How can one antibody hold a surface that is part greasy, part acidic and part strongly basic? This site on a glutaredoxin family protein from Actinomycetota sets helices bearing nonpolar and acidic side chains beside an arginine-rich loop. All structures and binding outcomes here are computed, not measured.

The target sequence is: MASRVVFYTKPGCHLCDDARGLLDAWAVPYEVVESDPRYELRVPVVELDGAVIAEAPIDERALARELGVRRRNSV

The starting antibody Fv is: VH: EVQLVQSGAEVKKPGESLKISCKGSGYTFTQNLIGWVRQMPGKGLEWMGVILPKSSFTRYSPSFQGQVTISADKSISTAYLQWSSLKASDTAMYYCARVRRDSTPDDIDYYMDVWGKGTTVTVSS VL: QSVLTQPPSASGTPGQRVTISCSGSSSNIGDDDVYWYQQLPGTAPKLFIYRNNERPSGVPDRFSGSKSGTSASLAISGLRSEDEADYYCAADKGLLLIWVFGTGTKVTVL

Co-folded model of the target and the binder:
């Protein structure tokens, strides 16, 4: 099973919509969870394999690296 | 086979609105992004912004945020660039380009691989 | 908006090698791959180099790209009259879909 990405959002969250759009543009597969009580005041929240790797305010460069969207040449 | 067909040249006056188009064919329009690039007469290329037609997600260069609207109608495979009130400084060539996502085992890339022929916009009093 | 800096012009005679520099910063070239576009007079740009040094199908192997630190270079070996064009480097700032273009270099074939 590949890495599991979970995106936490709520109705009317414009910052969530922008972050979600970026995940879509990166073609990152993710599950959506709406209105999770743990994160209501923290959305958008991104989990990777159960660990929170980003939350508001999203550092988009760091998010890209955490999700492996850009892997620096290392060979 | 992959083509981006842009609408024809425009001659406008300051203060007028304008919407120019970019129609994609030969590929899955909704699964790829469309970027917009400005080139003022005798000048270089400037990134304006991009749209993912599937979701209507847009991202603008800071220089163009609030100055233009990028949109798409996925039912006709067309992206748009729109001004509510043109200025003389909007006189330029406007290109659309397909932004291709390319994956390798080691990396993920985005790059403009197919370009439209451009739409000339002239704004003069 | 940050800018990638290129020389305004470069020239050579047929058969010579011409190189074009592209100077950026750690937040663009240092962090991202570099792309090169050729723009023939009166035409749209065309992708010539991607991923720093890769060529799309149909681009001659006399075009080559390289990247070191915060700088990149496009080399044209065996210069031909049809290579007379403007050349732009570009990078996407951390995959944020906010591309930065270079200032452009006009290559003249003497």
């Amino acid at each position: 099973m590949a890495s599991r990405v979970v995106f936490y959002t709520k109705p009317g969250c414009h910052l969530c919509d922008d972050a979600r759009g970026l995940l879509d543009a990166w073609a990152v597969p993710y599950e959506v969870v709406e209105s999770d009580p743990r994160y209501e005041l923290r959305v958008p929240v991104v989990e990777l394999d159960g660990a929170v790797i980003a939350e508001a305010p999203i550092d988009e460069r760091a998010l890209a690296r955490e999700l492996g969207v850009r892997r620096r040449n290392s060979v | 086979e992959v083509q981006l067909v842009q609408s024809g040249a425009e001659v406008k006056k300051p203060g007028e609105s304008l919407k120019i188009s970019c129609k994609g064919s030969g590929y899955t329009f909704t699964q790829n992004l469309i970027g917009w690039v400005r080139q003022m007469p005798g000048k270089g290329l400037e990134w304006m912004g991009v749209i993912l037609p599937k979701s209507s997600f847009t991202r603008y260069s800071p220089s163009f945020q609030g100055q233009v609207t990028i949109s798409a109608d996925k039912s006709i495979s067309t992206a748009y660039l729109q001004w509510s009130s043109l200025k003389a400084s909007d006189t330029a060539m406007y290109y659309c380009a397909r932004v291709r996502r390319d994956s390798t085992p080691d990396d993920i890339d985005y790059y403009m691989d197919v370009w439209g022929k451009g739409t000339t916009v002239t704004v003069s009093s | 908006q940050s800018v990638l800096t290129q020389p305004p012009s470069a020239s050579g005679t047929p058969g010579q090698r011409v190189t074009i520099s592209c100077s950026g910063s750690s937040s663009n070239i240092g962090d991202d791959d570099v792309y090169w576009y050729q723009q023939l007079p009166g035409t749209a740009p065309k992708l010539f180099i991607y991923r720093n040094n890769e060529r799309p199908s149909g681009v001659p192997d006399r075009f080559s790209g390289s990247k070191s630190g915060t700088s990149a270079s496009l080399a044209i070996s065996g210069l031909r009259s049809e290579d007379e064009a403007d050349y732009y480097c570009a990078a996407d700032k951390g995959l944020l879909l906010i591309w930065v273009f270079g200032t452009g270099t006009k290559v003249t074939v003497l």

Numbering is sequential along each chain. Every step modifies the working design, the best one so far.

Would adopting light-chain Leu95→Tyr improve the starting design? Yes, an improvement is predicted, and it becomes the working design. This CDR-L3 residue keeps its backbone hydrogen bond to target Trp26 and its packing against target Arg70, while trading target Val69 for Ala64. The larger ring plausibly spans helix and loop better.

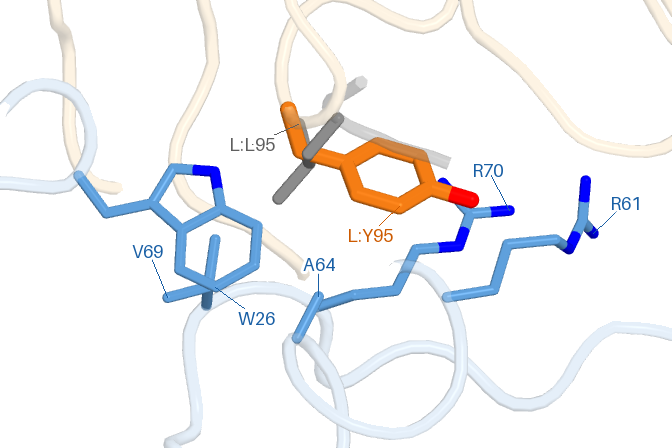
Light-chain Leu95→Tyr is shown with the old side chain gray, the new one orange, and target Trp26, Ala64, Val69 and Arg70 blue. The close-ups each come from a single predicted structure, whose polar contacts are dashed; the description keeps to bonds found in a majority of the models.

Is complex formation favoured or disfavoured by heavy-chain Leu52→Val + light-chain Tyr95→Gly? Disfavoured, in the model. The shorter valine in CDR-H2 reaches target Ala25 but no longer Asp24. Glycine keeps the backbone bond to target Trp26 but has nothing to lay against Ala64 or Arg70. Lost packing at either position could be responsible.

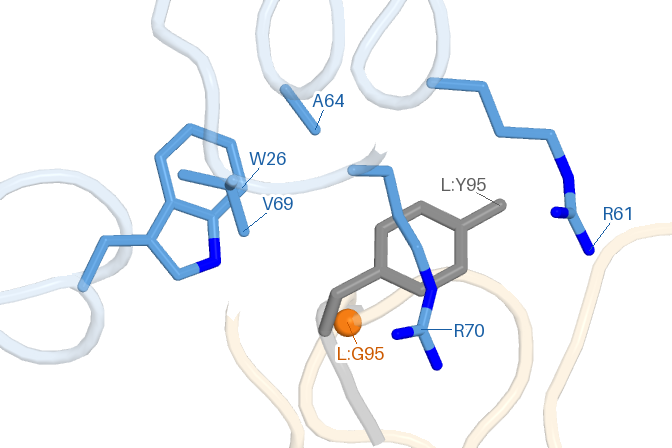
Light-chain Tyr95→Gly is shown near target Trp26, Ala64 and Arg70.

What is the binding outcome of light-chain Tyr95→Leu + Leu97→Ile? Impaired binding is predicted. The new leucine touches target Ala64, Val69 and Arg71 but leaves Arg70, while isoleucine adds target Ala25 to an existing contact with Leu22. Touching more residues need not mean fitting better, and the first step suggests that losing tyrosine contributes.

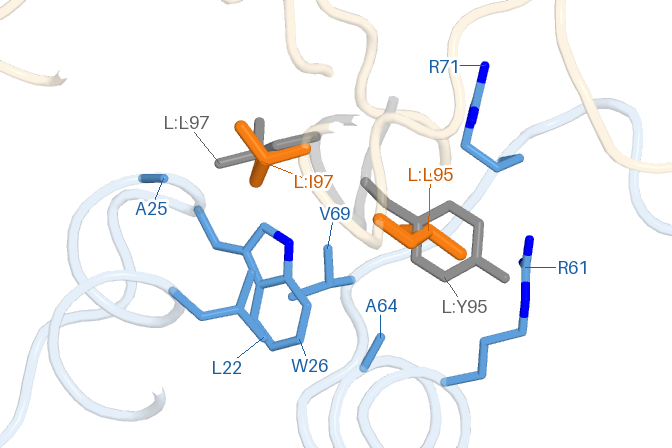
Light-chain Tyr95→Leu + Leu97→Ile appears with target Leu22, Ala25, Ala64, Val69 and Arg71.

How does heavy-chain Asp107→Ser + light-chain Tyr95→Asn stack up against the working design? Behind it on predicted binding. In CDR-H3, serine gives up the aspartate's salt bridges to target Arg70 and Arg72 and merely rests against Arg71. Asparagine exchanges packing on target Ala64 and Arg70 for a hydrogen bond to the Val69 backbone, apparently too little to repay the lost charge and ring.

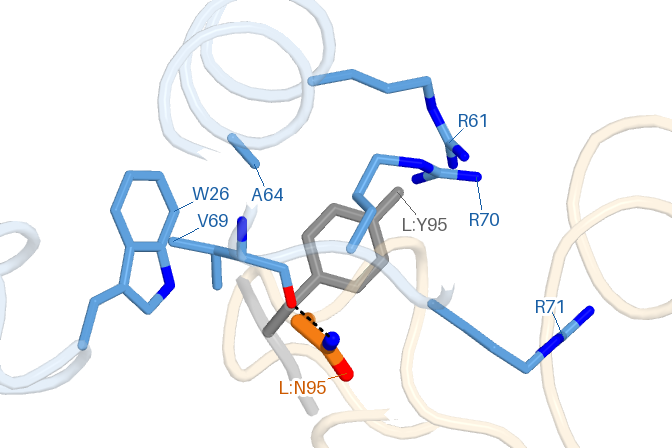
Light-chain Tyr95→Asn is drawn beside target Ala64, Val69 and Arg70.

Does the variant with heavy-chain Phe57→Trp + Arg59→Asn gain or lose affinity? It loses a great deal of predicted affinity. In CDR-H2, phenylalanine lies across target Asp18, Gly21 and Leu22, whereas tryptophan covers Gly21, Leu22 and Ala25. Asparagine forfeits the arginine's salt bridges to target Asp18 and Glu60 and finds no lasting partner. That is a likely cost, though the bulkier ring may share the blame.

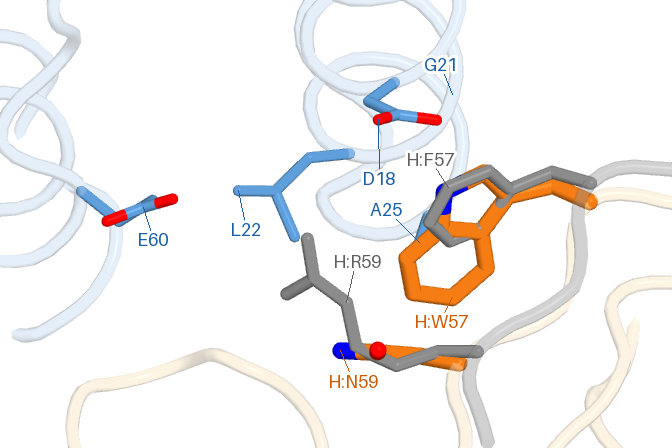
Heavy-chain Phe57→Trp + Arg59→Asn is shown with target Asp18, Gly21, Leu22, Ala25 and Glu60.

Would switching to light-chain Asp31→Asn + Asp32→Asn improve the working design? Yes, the model finds an improvement, and both CDR-L1 substitutions are carried forward. Light-chain Asn31 keeps a backbone hydrogen bond to target Arg70 and adds one to Arg72, dropping the bond to Ser74. Light-chain Asn32 replaces a salt bridge to target Arg70 with a hydrogen bond. With other binder aspartates nearby, neutral amides may satisfy the arginines while crowding less negative charge together.

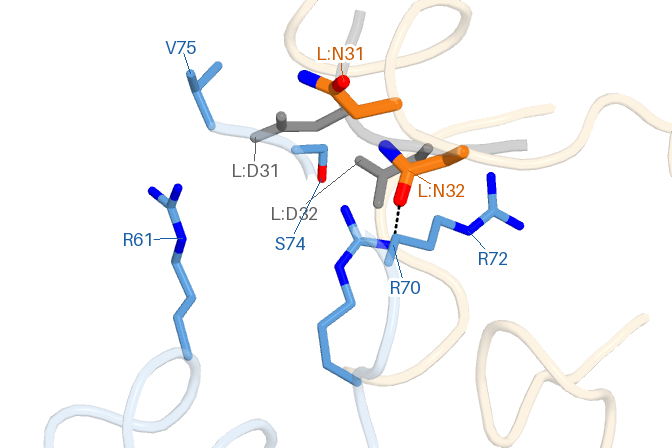
Light-chain Asp31→Asn + Asp32→Asn appears beside target Arg70, Arg72 and Ser74.

Does light-chain Ile98→Lys favour or disfavour complex formation? Neither; predicted binding is about the same, and the working design keeps isoleucine. Neither side chain makes a persistent contact with the target, which probably explains the indifference of this CDR-L3 position.

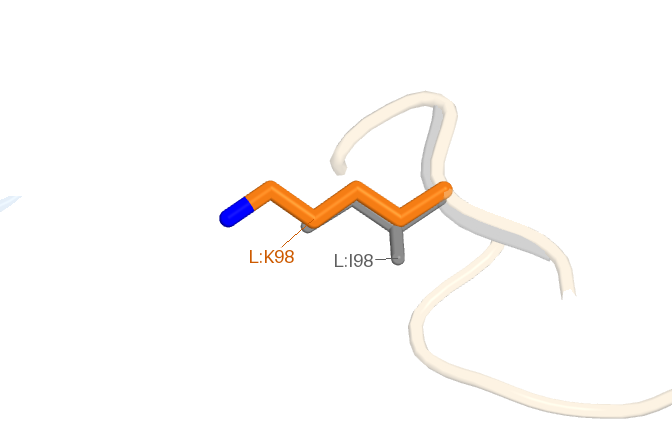
Light-chain Ile98→Lys is shown with no target residue near enough to draw.

What happens to binding with heavy-chain Asp106→Glu + light-chain Tyr95→Val? It is severely impaired in the prediction. Glutamate keeps a backbone-to-backbone bond with target Arg72 but loses the one with Arg71, along with packing on Arg72. Valine retains the tyrosine's partners, so its contacts explain little. Light-chain Asn31 also loses its bonds to target Arg70 and Arg72, suggesting a wider loosening along the loop.

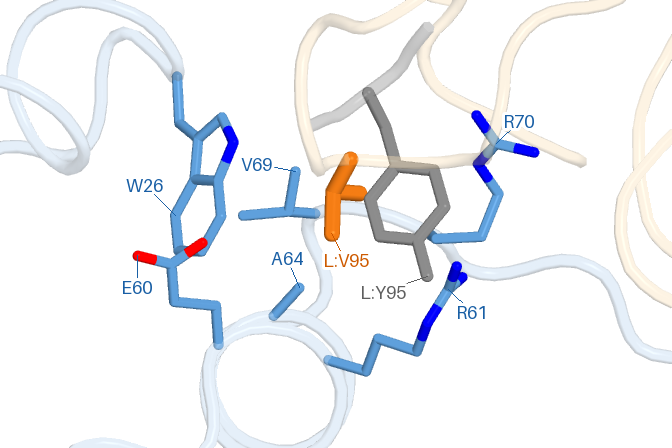
Light-chain Tyr95→Val is drawn with target Trp26, Ala64, Val69 and Arg70.

Where does heavy-chain Lys54→Pro + Tyr110→Phe stand against the working design? Ahead of it on computed binding, so both substitutions are kept. Without the hydroxyl, heavy-chain residue 110 stops hydrogen bonding to the backbone of target Ala25 and Trp26 and packs against both residues. Heavy-chain Arg101 and Ile108 also settle against that tryptophan, suggesting a snugger nonpolar cluster. Neither lysine nor proline steadily touches the target, but proline could stiffen CDR-H2, so the credit cannot be divided.

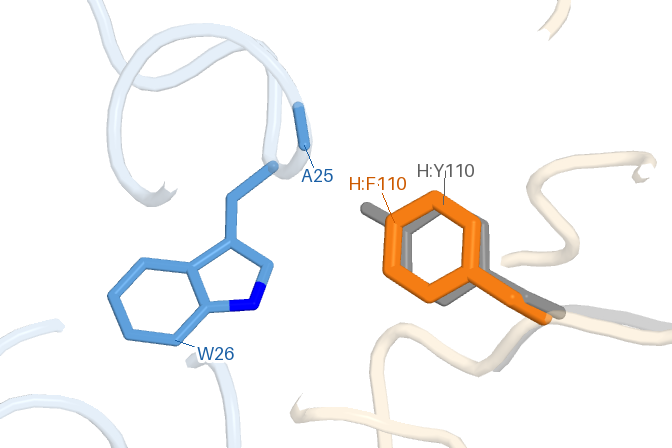
Heavy-chain Tyr110→Phe is shown beside target Ala25 and Trp26.

Is affinity gained or lost with light-chain Asn31→Thr + Asn32→Arg? A large loss is predicted. Both positions let go of the target, giving up hydrogen bonds to its Arg70 and Arg72. The antibody shifts, and heavy-chain Asp107 loses its salt bridge to target Arg70. Repulsion between the new arginine and the basic loop is plausible, although threonine may contribute.

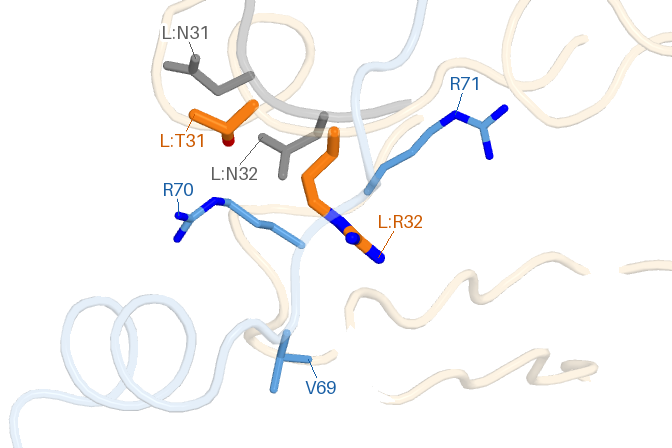
Light-chain Asn31→Thr + Asn32→Arg appears near target Val69, Arg70 and Arg71, with the old binder laid onto the new pose.

Would heavy-chain Arg59→Met + light-chain Leu96→Glu make a better binder? No, the model shows a major setback. Methionine only grazes target Leu22 and cannot replace the arginine's salt bridge to target Glu60. The new glutamate lies against that same acid, as leucine did. Together the substitutions probably turn a local attraction into repulsion.

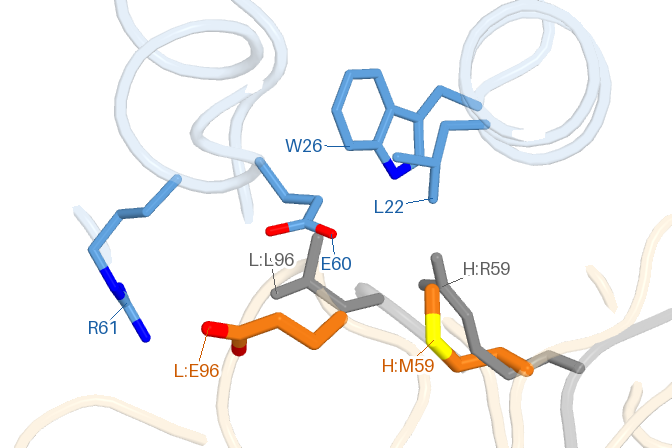
Heavy-chain Arg59→Met + light-chain Leu96→Glu is drawn with target Leu22, Trp26, Glu60 and Arg61.

Is the complex favoured or disfavoured by heavy-chain Asp107→Ser + Phe110→Tyr? Disfavoured, by prediction. Serine still touches target Arg70, but the salt bridges to Arg70 and Arg72 vanish. Tyrosine regains a hydrogen bond to the target Ala25 backbone, while heavy-chain Arg101 and Ile108 stop packing on target Trp26. Both changes echo earlier steps, though neither is tested alone.

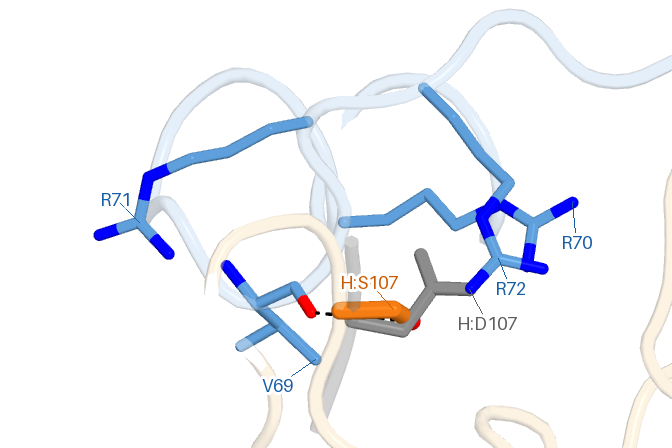
Heavy-chain Asp107→Ser is shown with target Val69, Arg70, Arg71 and Arg72.

How does binding respond to heavy-chain Phe57→Asn + Pro105→Gln? It is computed to be greatly impaired. Asparagine stays against target Gly21 and hydrogen bonds to Asp24, but abandons Asp18 and Leu22. Glutamine loses the proline's backbone bond to target Arg71, and neighbouring backbone bonds go too. A new polar contact seems poor compensation for a looser hold on both helix and loop.

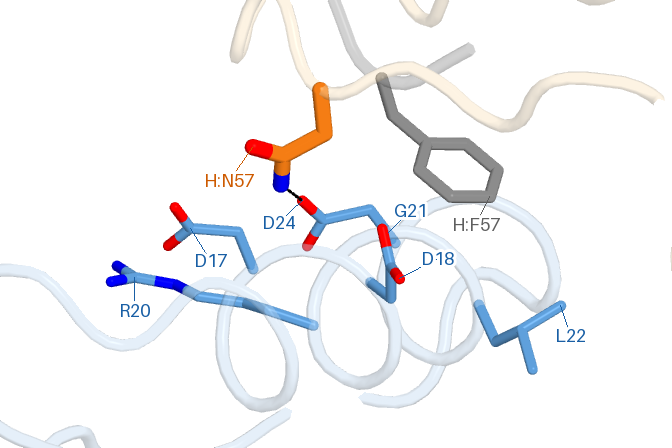
Heavy-chain Phe57→Asn appears with target Asp18, Gly21, Leu22 and Asp24.

How does heavy-chain Phe57→Ile + light-chain Asp33→Gln compare with the working design? Far behind it on modelled binding. Isoleucine is nonpolar, yet of the ring's target partners it reaches only Gly21. Glycine leaves a flat patch on a helix, which may suit a ring better than a branched chain. Meanwhile glutamine reduces a salt bridge with target Arg72 to a glancing contact, a second possible cause.

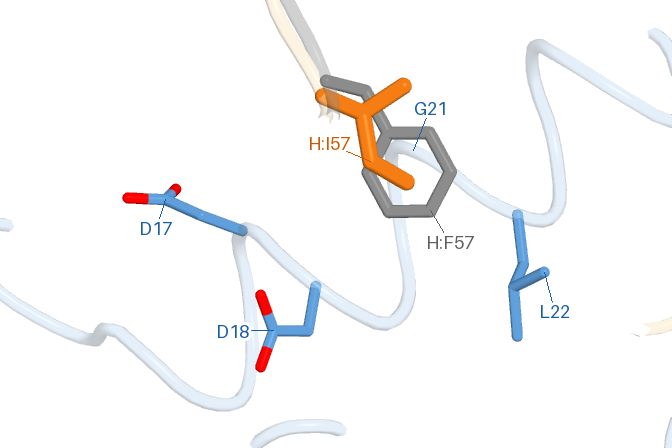
Heavy-chain Phe57→Ile is drawn beside target Asp17, Asp18, Gly21 and Leu22.

Does heavy-chain Leu52→Phe + light-chain Leu97→Tyr raise or lower affinity? It lowers predicted affinity sharply. Phenylalanine meets target Asp24 and Ala25 as leucine did, while tyrosine presses on target Trp26 instead of brushing Leu22 and Ala25. The antibody moves, and CDR-H3 loses backbone bonds to target Arg71 and Arg72. The added bulk may lever the interface out of register.

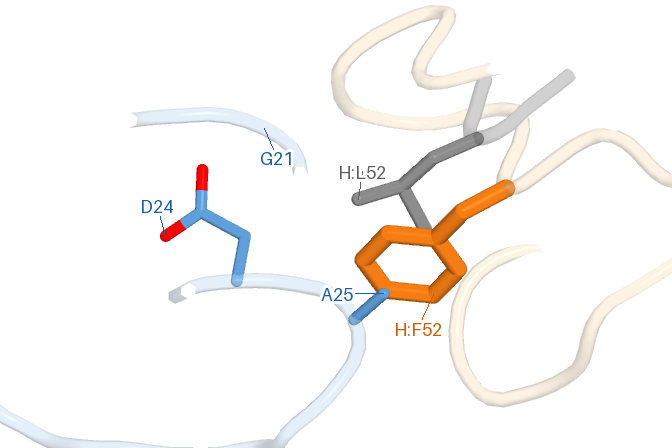
Heavy-chain Leu52→Phe is shown with target Gly21, Asp24 and Ala25.

Would trading the working design for heavy-chain Phe57→Ile + light-chain Tyr95→Lys help? No, a large setback is predicted. The substitutions remove one ring from target Asp18, Gly21 and Leu22 and another from target Ala64, Val69 and Arg70. The variant cannot be placed reliably on the target, so no new contacts are available to explain the result.

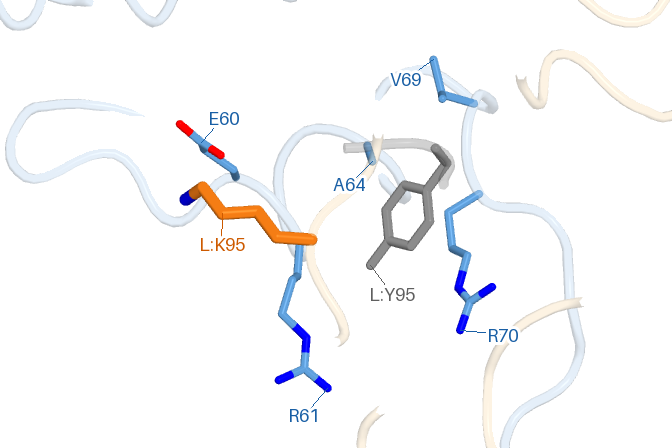
Light-chain Tyr95→Lys appears near target Glu60, Arg61, Ala64, Val69 and Arg70, with the variant laid onto the earlier design's pose.

The best design overall carries heavy-chain Lys54→Pro + Tyr110→Phe and light-chain Asp31→Asn + Asp32→Asn + Leu95→Tyr. It is predicted to bind far better than the start, and its interface is modelled with confidence.

Its sequence is: VH: EVQLVQSGAEVKKPGESLKISCKGSGYTFTQNLIGWVRQMPGKGLEWMGVILPPSSFTRYSPSFQGQVTISADKSISTAYLQWSSLKASDTAMYYCARVRRDSTPDDIDFYMDVWGKGTTVTVSS VL: QSVLTQPPSASGTPGQRVTISCSGSSSNIGNNDVYWYQQLPGTAPKLFIYRNNERPSGVPDRFSGSKSGTSASLAISGLRSEDEADYYCAADKGYLLIWVFGTGTKVTVL

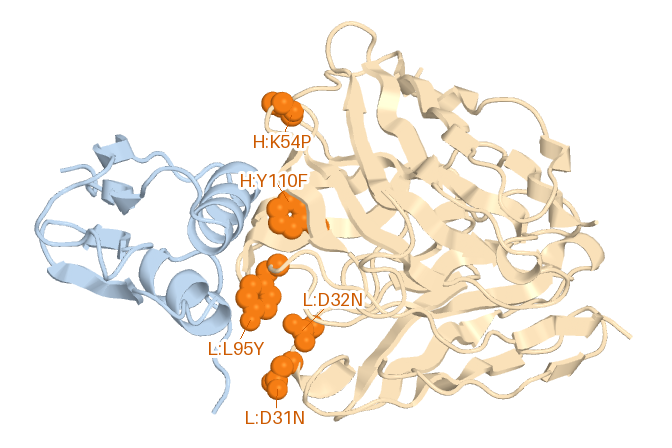
The whole final complex shows the target in pale blue and the binder in pale orange, with side chains that differ from the start as orange spheres.

What, then, does this target want? On its helices, the predictions favour well-sized nonpolar side chains: heavy-chain Phe57 over target Gly21 and Leu22, heavy-chain Phe110 and Ile108 around target Trp26, and light-chain Tyr95 reaching from target Ala64 to Arg70. Only that tyrosine's benefit is isolated by a single substitution; the other preferences are inferred from paired changes and contacts. At target Glu60, the favoured partners are positive heavy-chain Arg59 and uncharged light-chain Leu96.

Along the arginine-rich loop, the predictions favour acids at heavy-chain 107 and light-chain 33, neutral amides at light-chain 31 and 32, and intact backbone hydrogen bonds from heavy-chain 104 to 106. They argue against replacing the rings at heavy-chain 57 and light-chain 95, enlarging heavy-chain Leu52 and light-chain Leu97 together, or introducing like charges beside target Glu60 or Arg70.